The binder, an antibody Fv, covers a helical surface on the HPt domain of the chemotaxis protein CheA from Borreliella burgdorferi. This surface runs from a hydrophobic patch, across a stretch of small residues, to a cluster of charged side chains.

Target: MEILDLENEELLGVFFEEAQNLVDILEENIMSLEDDPNNSDTIDEIFRAAHTLKGSSASLDMMELSDFTHIVEDVFDAIRDGKVNINNDLVDLLLSSLDVIKEMLALR

Starting design: VH: QVQLQESGPGLVKPSQTLSLTCSFSGFSIDTSGLLVGWIRQPSGKGLEWLAHIMVYGLPHYNPSLKSRLTISKDTSKNQVSLKITSVTAADTAVYFCAREEQKTDAIPSWGQGTLVTVSS VL: DIQMTQSTSSLSASVGDRVTITCRASQSIRRWLNWYQQKPGKAVKLLIYWADRLDSGVPSRFSGSGSGTDYTLTISSLQQEDFATYFCQQGSDISLTFGQGTKLEIK

In silico complex, binder last:
């Protein structure tokens, strides 16, 4: 009997609540880029939320979520470097991907 | 106002287990987005990150040392502990406890460090 | 593991000099790059986070820049208290790694 199994389930519950919050932050800020695509504060918030979610999900061996957030970081790093332009197709793609992530988090 | 203080044995013999404790104040390990970790520095050498532990208790370890490391927390005492098994002279270093921030992976607060010498 | 390289182990400079210290990652770290100052007998001090953001209380003569694999710490006008060892550290991966350090010495 592992003394930490029950504690790990409770702490995973805290993680899933935090993950839902981070996904909501991502969604809200990605949606706002349609109207204000060069807002550096919005871009920075997306980048920070993705990075936080990637670290937490990798620590729990949730590799699909970690891989998605890694891609979000790569995309937004390229946007910050001027290599990729934000447009409605990119926003729609990111929001569709977030819908999949939300479904994955809800199944737990 | 954030303070971290390392406590360790000073001297450890080869093959024994090194145990370190970090006592901290000005924050709680239960704060989301904060981590407590350990970094070491052999004399005249660079910094080597060892491990950190998150609010939900899942640790992460330096892969090259993972088999020998155990990090744990005691939230009620605001303490984090590190154990290193089967020590050798290569484990002689100053050991730092530190507060990491998850959102930046930066380490804004460091303890003063405690020297541990491994010698027969 | 992501390898962090500071190719210069020591630099000599005078008060008032402009100093640059470089750091290179073995792969892109997407500006998850932090800089630290270490002096004997003092706690390690965070200077720069996220490649170019100054930590609270750090003098404005310090600045950071870079992206991808190549990063730079600049001290625009060196002061007596700036002689120290400087480390870069990546936070792109869960396993944090540091550069070897660059010791800035008085000429």
């Amino acid at each position: 009997m592992e003394i930490l199994d029950l504690e790990n389930e409770e702490l995973l519950g805290v993680f899933f609540e935090e993950a839902q919050n981070l996904v909501d932050i991502l969604e809200e800020n990605i949606m706002s880029l349609e109207d204000d695509p060069n807002n550096s504060d919005t871009i920075d918030e997306i980048f920070r939320a993705a990075h936080t979610l990637k670290g937490s999900s990798a620590s729990l061996d949730m590799m699909e979520l970690s891989d998605f957030t890694h891609i979000v970081e790569d995309v937004f790093d390229a946007i910050r470097d001027g290599k990729v332009n934000i447009n409605n197709d990119l926003v729609d793609l990111l929001l569709s991907s977030l819908d999949v992530i939300k479904e994955m988090l809800a199944l737990r | 106002q954030v303070q971290l203080q390392e406590s360790g044995p000073g001297l450890v013999k080869p093959s024994q287990t090194l145990s370190l404790t970090c006592s901290f104040s000005g924050f709680s390990i239960d704060t989301s987005g904060l981590l407590v970790g350990w970094i070491r520095q052999p004399s005249g050498k660079g910094l080597e990150w060892l491990a950190h532990i998150m609010v939900y208790g899942l640790p992460h370890y330096n892969p090259s040392l993972k088999s020998r490391l155990t990090i744990s927390k005691d939230t009620s005492k605001n303490q984090v502990s590190l154990k290193i098994t089967s020590v050798t002279a290569a484990d002689t270093a100053v050991y730092f406890c530190a507060r990491e921030e998850q959102k930046t992976d930066a380490i804004p607060s460091w303890g003063q460090g405690t020297l541990v010498t491994v010698s027969s | 593991d992501i390898q962090m390289t500071q190719s210069t182990s020591s630099l000599s400079a005078s008060v008032g000099d402009r100093v640059t210290i470089t750091c290179r990652a073995s792969q892109s770290i997407r500006r998850w790059l932090n800089w630290y100052q270490q002096k004997p007998g003092k706690a390690v001090k965070l200077l720069i986070y996220w490649a170019d953001r100054l930590d609270s209380g750090v003098p404005s003569r310090f600045s950071g820049s870079g992206s991808g694999t190549d990063y730079t710490l600049t001290i625009s006008s060196l002061q007596q208290e700036d002689f120290a060892t400087y480390f870069c550290q990546q936070g792109s991966d869960i396993s944090l790694t540091f550069g070897q350090g660059t010791k800035l010495e008085i000429k």

All structures and changes in binding here come from computation, not measurement. Binder residues are marked HC (heavy chain) or LC (light chain), unmarked residues are the target's, and numbering is sequential along each chain. Each mutant is built on the template, the best design so far.

## Mutant 1

HC changes M to E at position 54 and G to Y at 57, which graze S59 and L11 respectively. LC changes S to Q at 92, whose backbone hydrogen-bonds to K54. On this prediction, the mutations would make binding slightly weaker. HC Y57 reaches F15, E18 and S56, but the pose shifts and HC D105 loses its bond to H51, perhaps outweighing that gain.

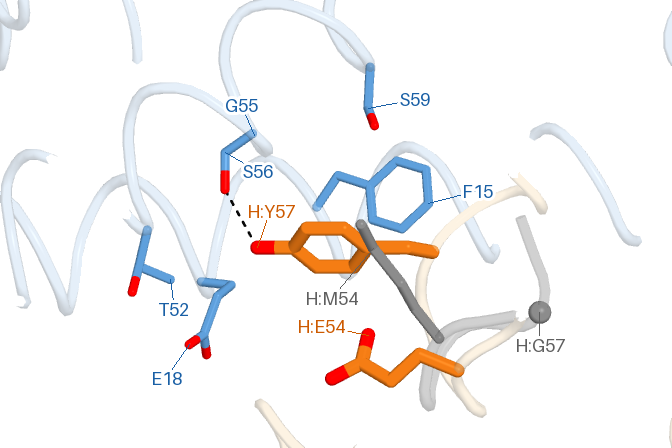
HC positions 54 (M to E) and 57 (G to Y) near F15, E18 and S59, with old side chains gray, new ones orange and target residues blue. Each close-up shows one of several predicted models, with close polar atoms joined by dashes; some don't hold up in repeat predictions, and the text doesn't count them.

## Mutant 2

HC changes S to T at position 32, which brushes E18. LC changes R to S at 30, which salt-bridges E73 and D74 near K54. The predicted call: no difference. HC T32 hydrogen-bonds to E18 and LC S30 to D77. Relief of repulsion from K54 may offset the lost bridges.

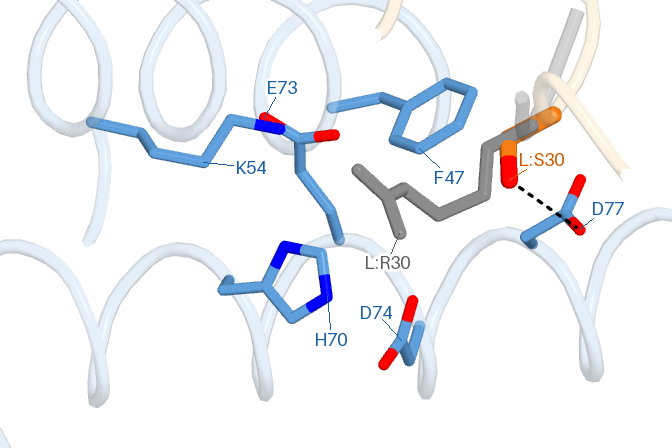
LC position 30, R to S, near K54, E73, D74 and D77.

## Mutant 3

HC changes V to A at position 55, which lacks lasting contacts. LC changes R to G at both 30 and 31, which together bridge E73, D74 and D81. Under these mutations, computed affinity holds steady. The pose shifts and the LC G30 backbone bonds to R80; the arginines appear dispensable.

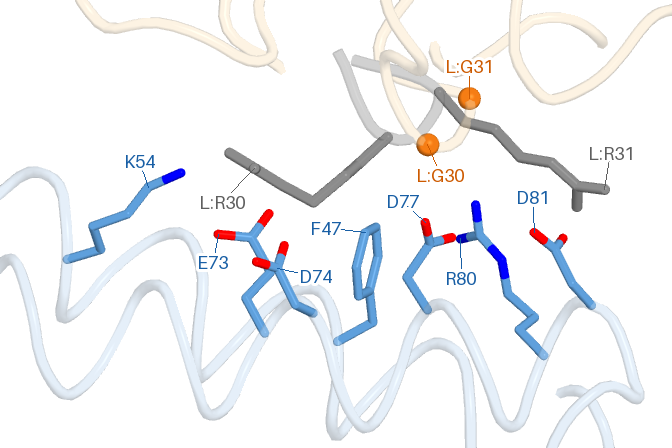
LC positions 30 and 31, each R to G, near E73, R80 and D81.

## Mutant 4

HC changes S to T at position 32, beside E18, and L to A at 58, against S59. LC changes R to S at 30, the partner of E73 and D74. This variant is expected to bind slightly more strongly, and becomes the template. HC A58 forms a backbone-to-backbone hydrogen bond with S59. Only this alanine distinguishes it from mutant 2, suggesting that a smaller side chain fits better here.

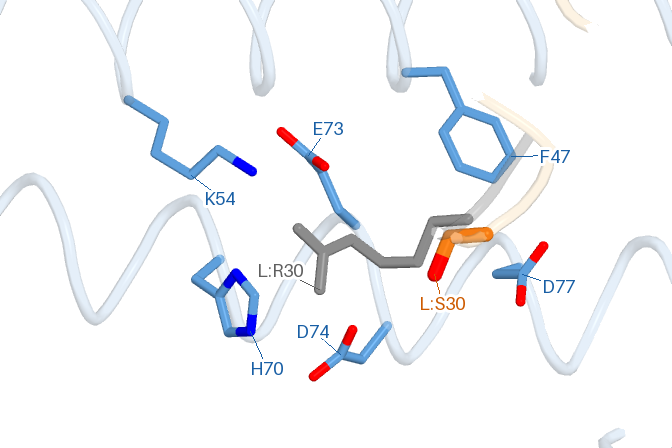
LC position 30, R to S, near E73, D74 and D77.

## Mutant 5

HC changes M to Y at position 54, against S59, and K to E at 103, against R48. On this prediction, the pair would strengthen binding, and both are carried forward. HC Y54 lies on S56 and S59 and bonds to the G55 backbone, while HC E103 salt-bridges R48. A flat ring over small residues and a complementary charge could each help.

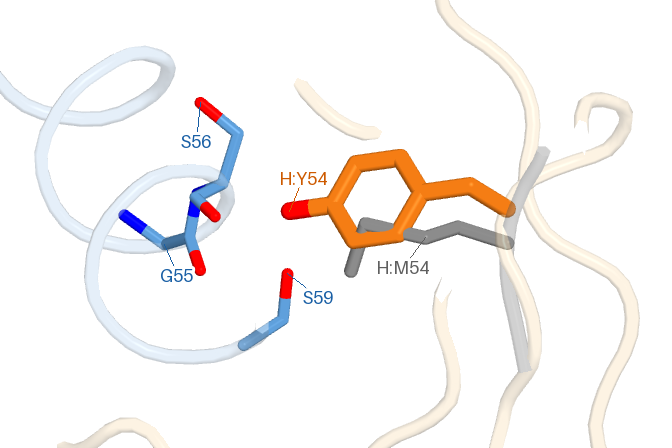
HC position 54, M to Y, near G55, S56 and S59.

## Mutant 6

HC changes E to K at position 103, the partner of R48. LC changes W to N at 50, which covers D44, F47 and R48. The computed call: no difference. LC N50 hydrogen-bonds to R48, possibly compensating for the lost salt bridge.

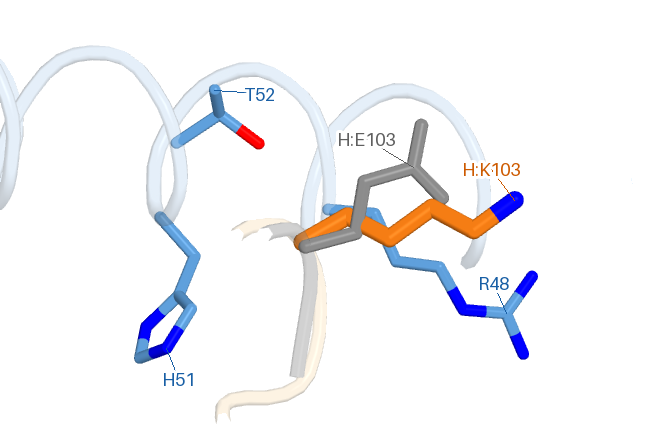
HC position 103, E to K, near R48.

## Mutant 7

HC changes V to A at position 55, off the interface, and LC changes I to P at 94, against A58. Under this pair, predicted affinity holds steady. The proline only skims G55 and A58, and HC E103 releases R48, again suggesting that bridge is not essential.

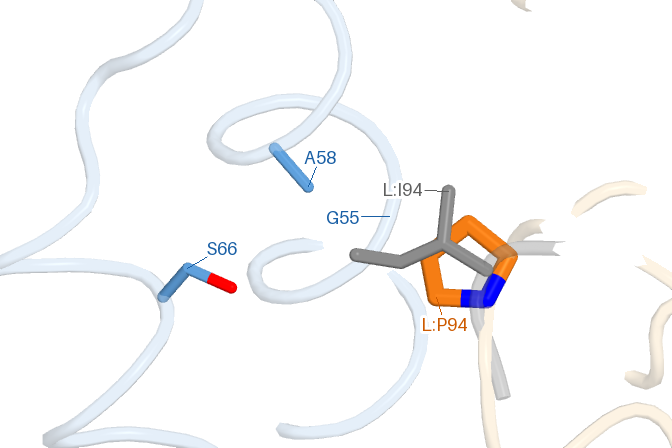
LC position 94, I to P, near G55 and A58.

## Mutant 8

HC changes T to S at position 104, which grazes H51. LC changes W to S at 32, which covers F47 and H51 and bonds to E73. This variant is expected to bind on par with the template. Both serines make only faint contact, which leaves the tolerance unexplained.

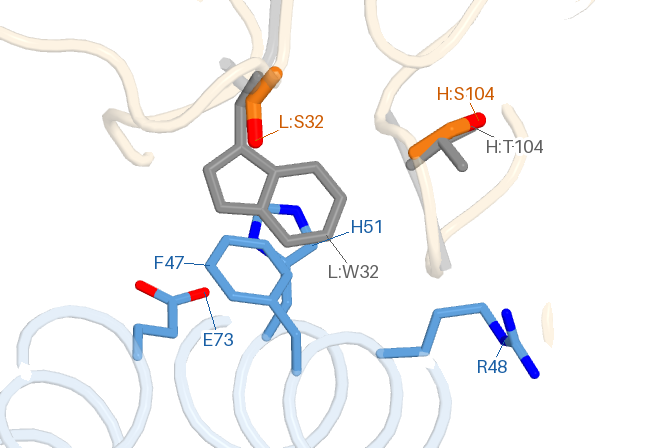
LC position 32 (W to S) and HC position 104 (T to S) near F47 and H51.

## Mutant 9

HC changes L to V at position 35, off the interface, and Q to K at 102, which bonds to E18 and rests on T52. On this prediction, binding would be no different. HC K102 keeps T52 and salt-bridges E18, apparently filling the glutamine's role.

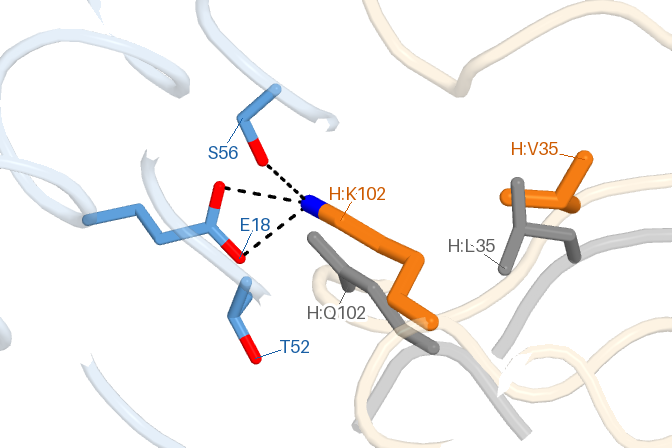
HC positions 102 (Q to K) and 35 (L to V), with E18, T52 and S56.

## Mutant 10

HC changes Y to W at position 56, against L11; Q to R at 102, on E18 and T52; and T to F at 104, beside H51. The predicted call: no difference. HC W56 spreads across L11, V14, F15 and L60, but HC R102 reaches G55 and HC Y54 loses its hold there. Gains and losses may cancel.

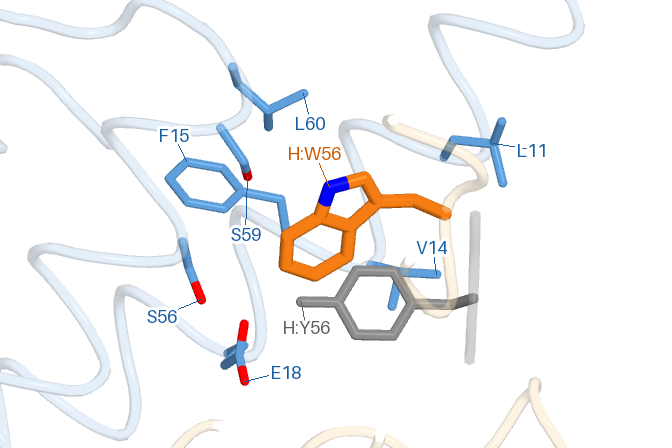
HC position 56, Y to W, near L11, V14, F15 and L60.

## Mutant 11

HC changes E to Y at position 103, which bridges R48. LC changes R to Y at 31, which bridges D81, and S to L at 92, backbone-bonded to K54. Under these mutations, modelled affinity goes down sharply. The tyrosines keep their neighbours without salt bridges, while LC L92 loses the K54 bond and LC W32 leaves F47. Since either bridge can be spared in other mutants, the leucine is a plausible cause.

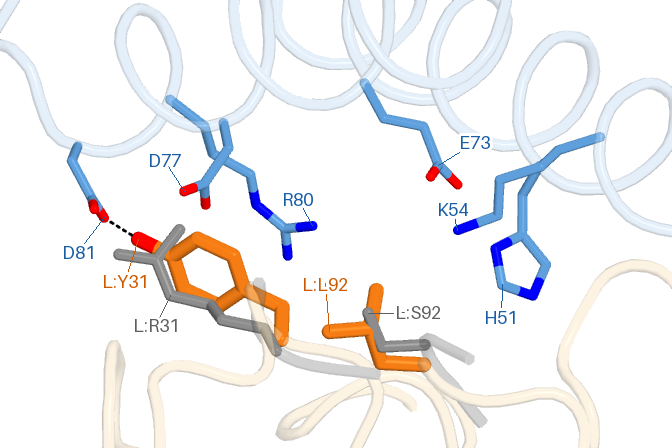
LC positions 31 (R to Y) and 92 (S to L) near K54, R80 and D81.

## Mutant 12

HC changes G to L at position 57 and P to L at 59, which brush L11 and S59 respectively, and Q to H at 102, bonded to E18. This variant is expected to bind more weakly than the template. HC L57 meets L11, HC H102 trades E18 for G55 and S56, and HC Y54 leaves G55, S56 and S59. Replacing glycine and proline may also distort their loop.

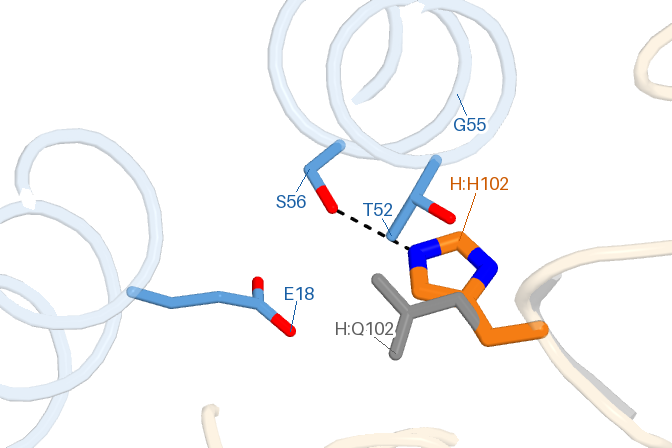
HC position 102, Q to H, near E18, G55 and S56.

## Mutant 13

LC changes R to Y at position 31, on R80 and D81, and W to Q at 50, on D44, F47 and R48. On this prediction, binding would be unchanged. LC Y31 picks up F47 and LC Q50 bonds to R48, perhaps sharing the tryptophan's work.

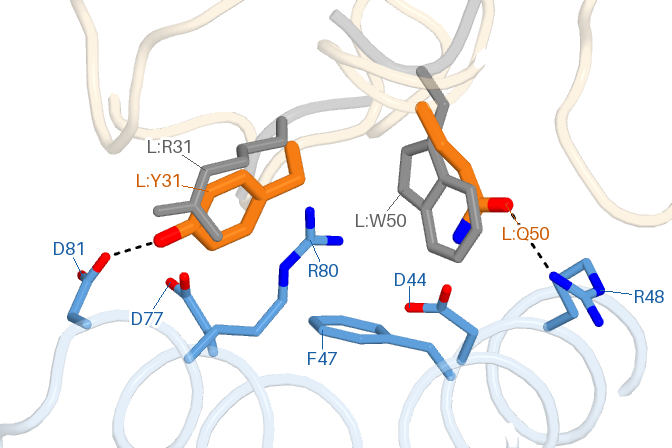
LC positions 31 (R to Y) and 50 (W to Q) near F47, R48 and R80.

## Mutant 14

HC changes Y to T at position 54, over G55, S56 and S59, and Q to Y at 102, on E18 and T52. The computed call: far worse. HC T54 touches F15 instead, HC Y102 occupies G55 and S56, and several LC contacts disappear. A ring arriving from position 102 seems a poor substitute for one at 54.

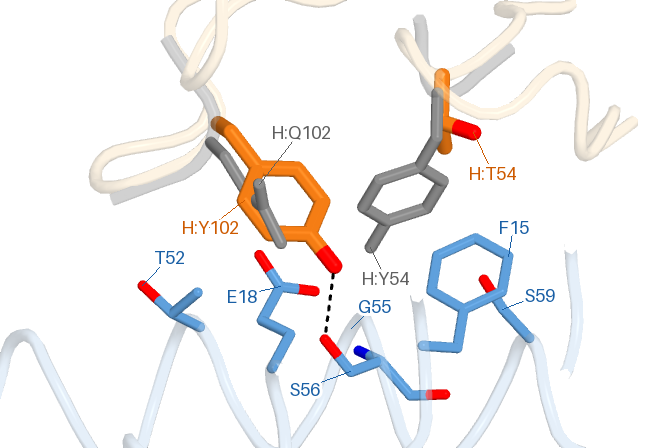
HC positions 54 (Y to T) and 102 (Q to Y) near F15, G55 and S56.

## Mutant 15

HC changes L to Y at position 34, off the interface, and Y to W at 56, against L11. Under this pair, predicted affinity goes up, making it the template. HC W56 covers L11, F15, E18, S56 and L60 and bonds to S59; unlike in mutant 10, HC Y54 stays seated. Burying the hydrophobic patch probably helps, though HC Y34, still without steady contact, could contribute indirectly.

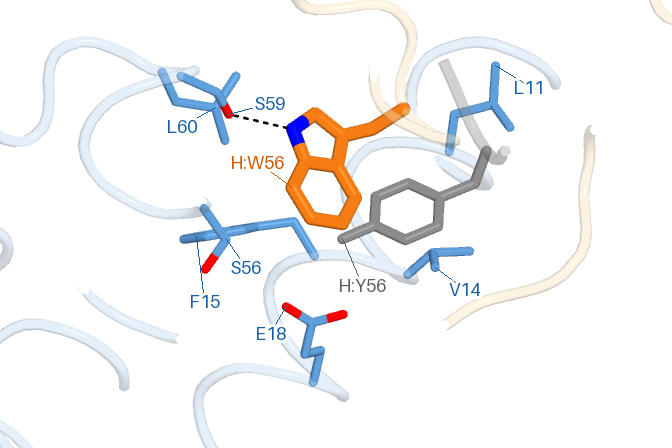
HC position 56, Y to W, near L11, F15, S59 and L60.

## Mutant 16

HC changes H to N at position 60, which touches G55, A58 and S59. LC changes R to G at 31, against R80. This variant is expected to match the template's binding. Neither replacement keeps a stable contact, so the originals may add little overall.

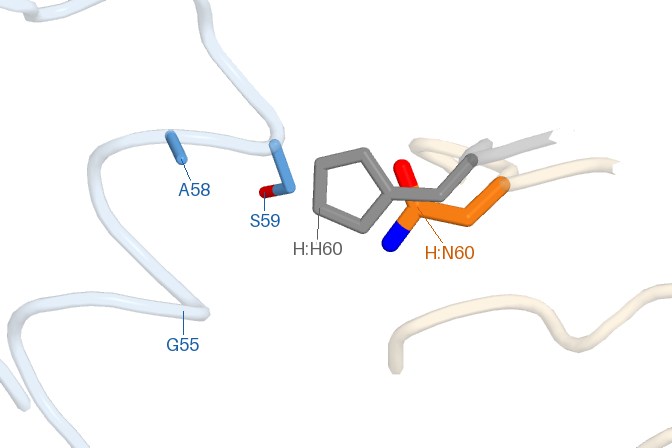
HC position 60, H to N, near G55, A58 and S59.

## Mutant 17

HC changes W to Y at position 56, on the hydrophobic patch, and E to D at 103, which bridges R48. On this prediction, the pair would weaken binding. HC D103 keeps the bridge, but HC Y56 misses E18 and HC H60 disengages. The smaller ring may bury less surface, although the shorter acid could also matter.

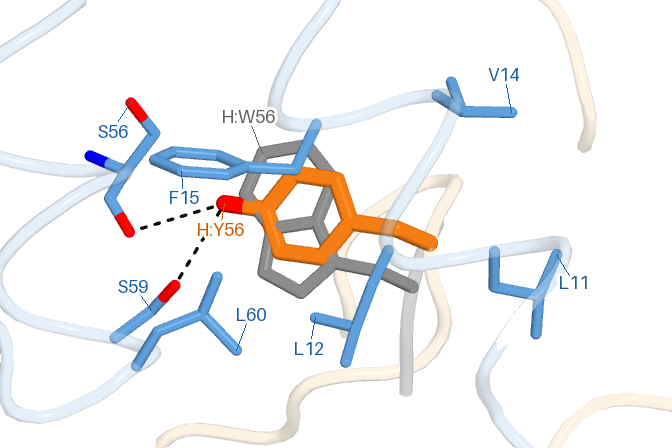
HC position 56, W to Y, near L11, F15 and L60.

## What the target favors

The best design is mutant 15, predicted to bind far better than the start, with a confidently modelled interface. It carries the new residues HC T32, Y34, Y54, W56, A58 and E103, plus LC S30.

Final design: VH: QVQLQESGPGLVKPSQTLSLTCSFSGFSIDTTGYLVGWIRQPSGKGLEWLAHIYVWGAPHYNPSLKSRLTISKDTSKNQVSLKITSVTAADTAVYFCAREEQETDAIPSWGQGTLVTVSS VL: DIQMTQSTSSLSASVGDRVTITCRASQSISRWLNWYQQKPGKAVKLLIYWADRLDSGVPSRFSGSGSGTDYTLTISSLQQEDFATYFCQQGSDISLTFGQGTKLEIK

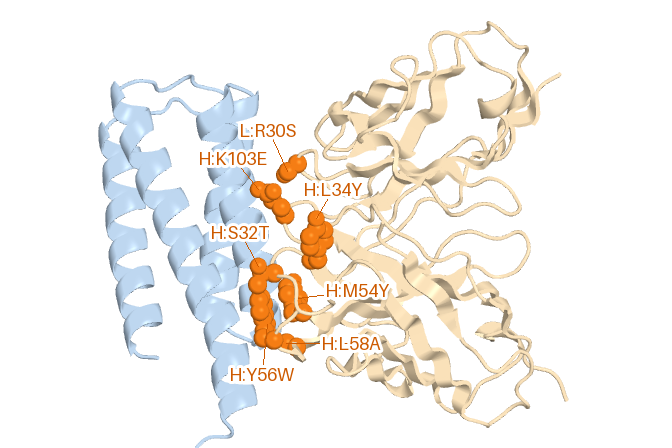
The final complex, with the target pale blue, the binder pale orange and mutated side chains as orange spheres.

Although most mutations are tested only in combination, the predictions favor an interface carried by CDR-H2: tryptophan at HC 56 on the L11, F15 and L60 patch, tyrosine at HC 54 over G55 and S56, and, more modestly, alanine at HC 58 beside S59. HC 102 suits a flexible polar side chain such as Q, K or R. Glutamate at HC 103 complements R48, though its bridge appears optional.

LC W32 and W50 cover F47 and its neighbours but tolerate polar replacements, and LC 30 and 31 do not need arginine. The changes to avoid are those seen only in mutants with weaker predicted binding: E or T at HC 54, rings at HC 102, and bulkier replacements for HC G57, HC P59 or LC S92.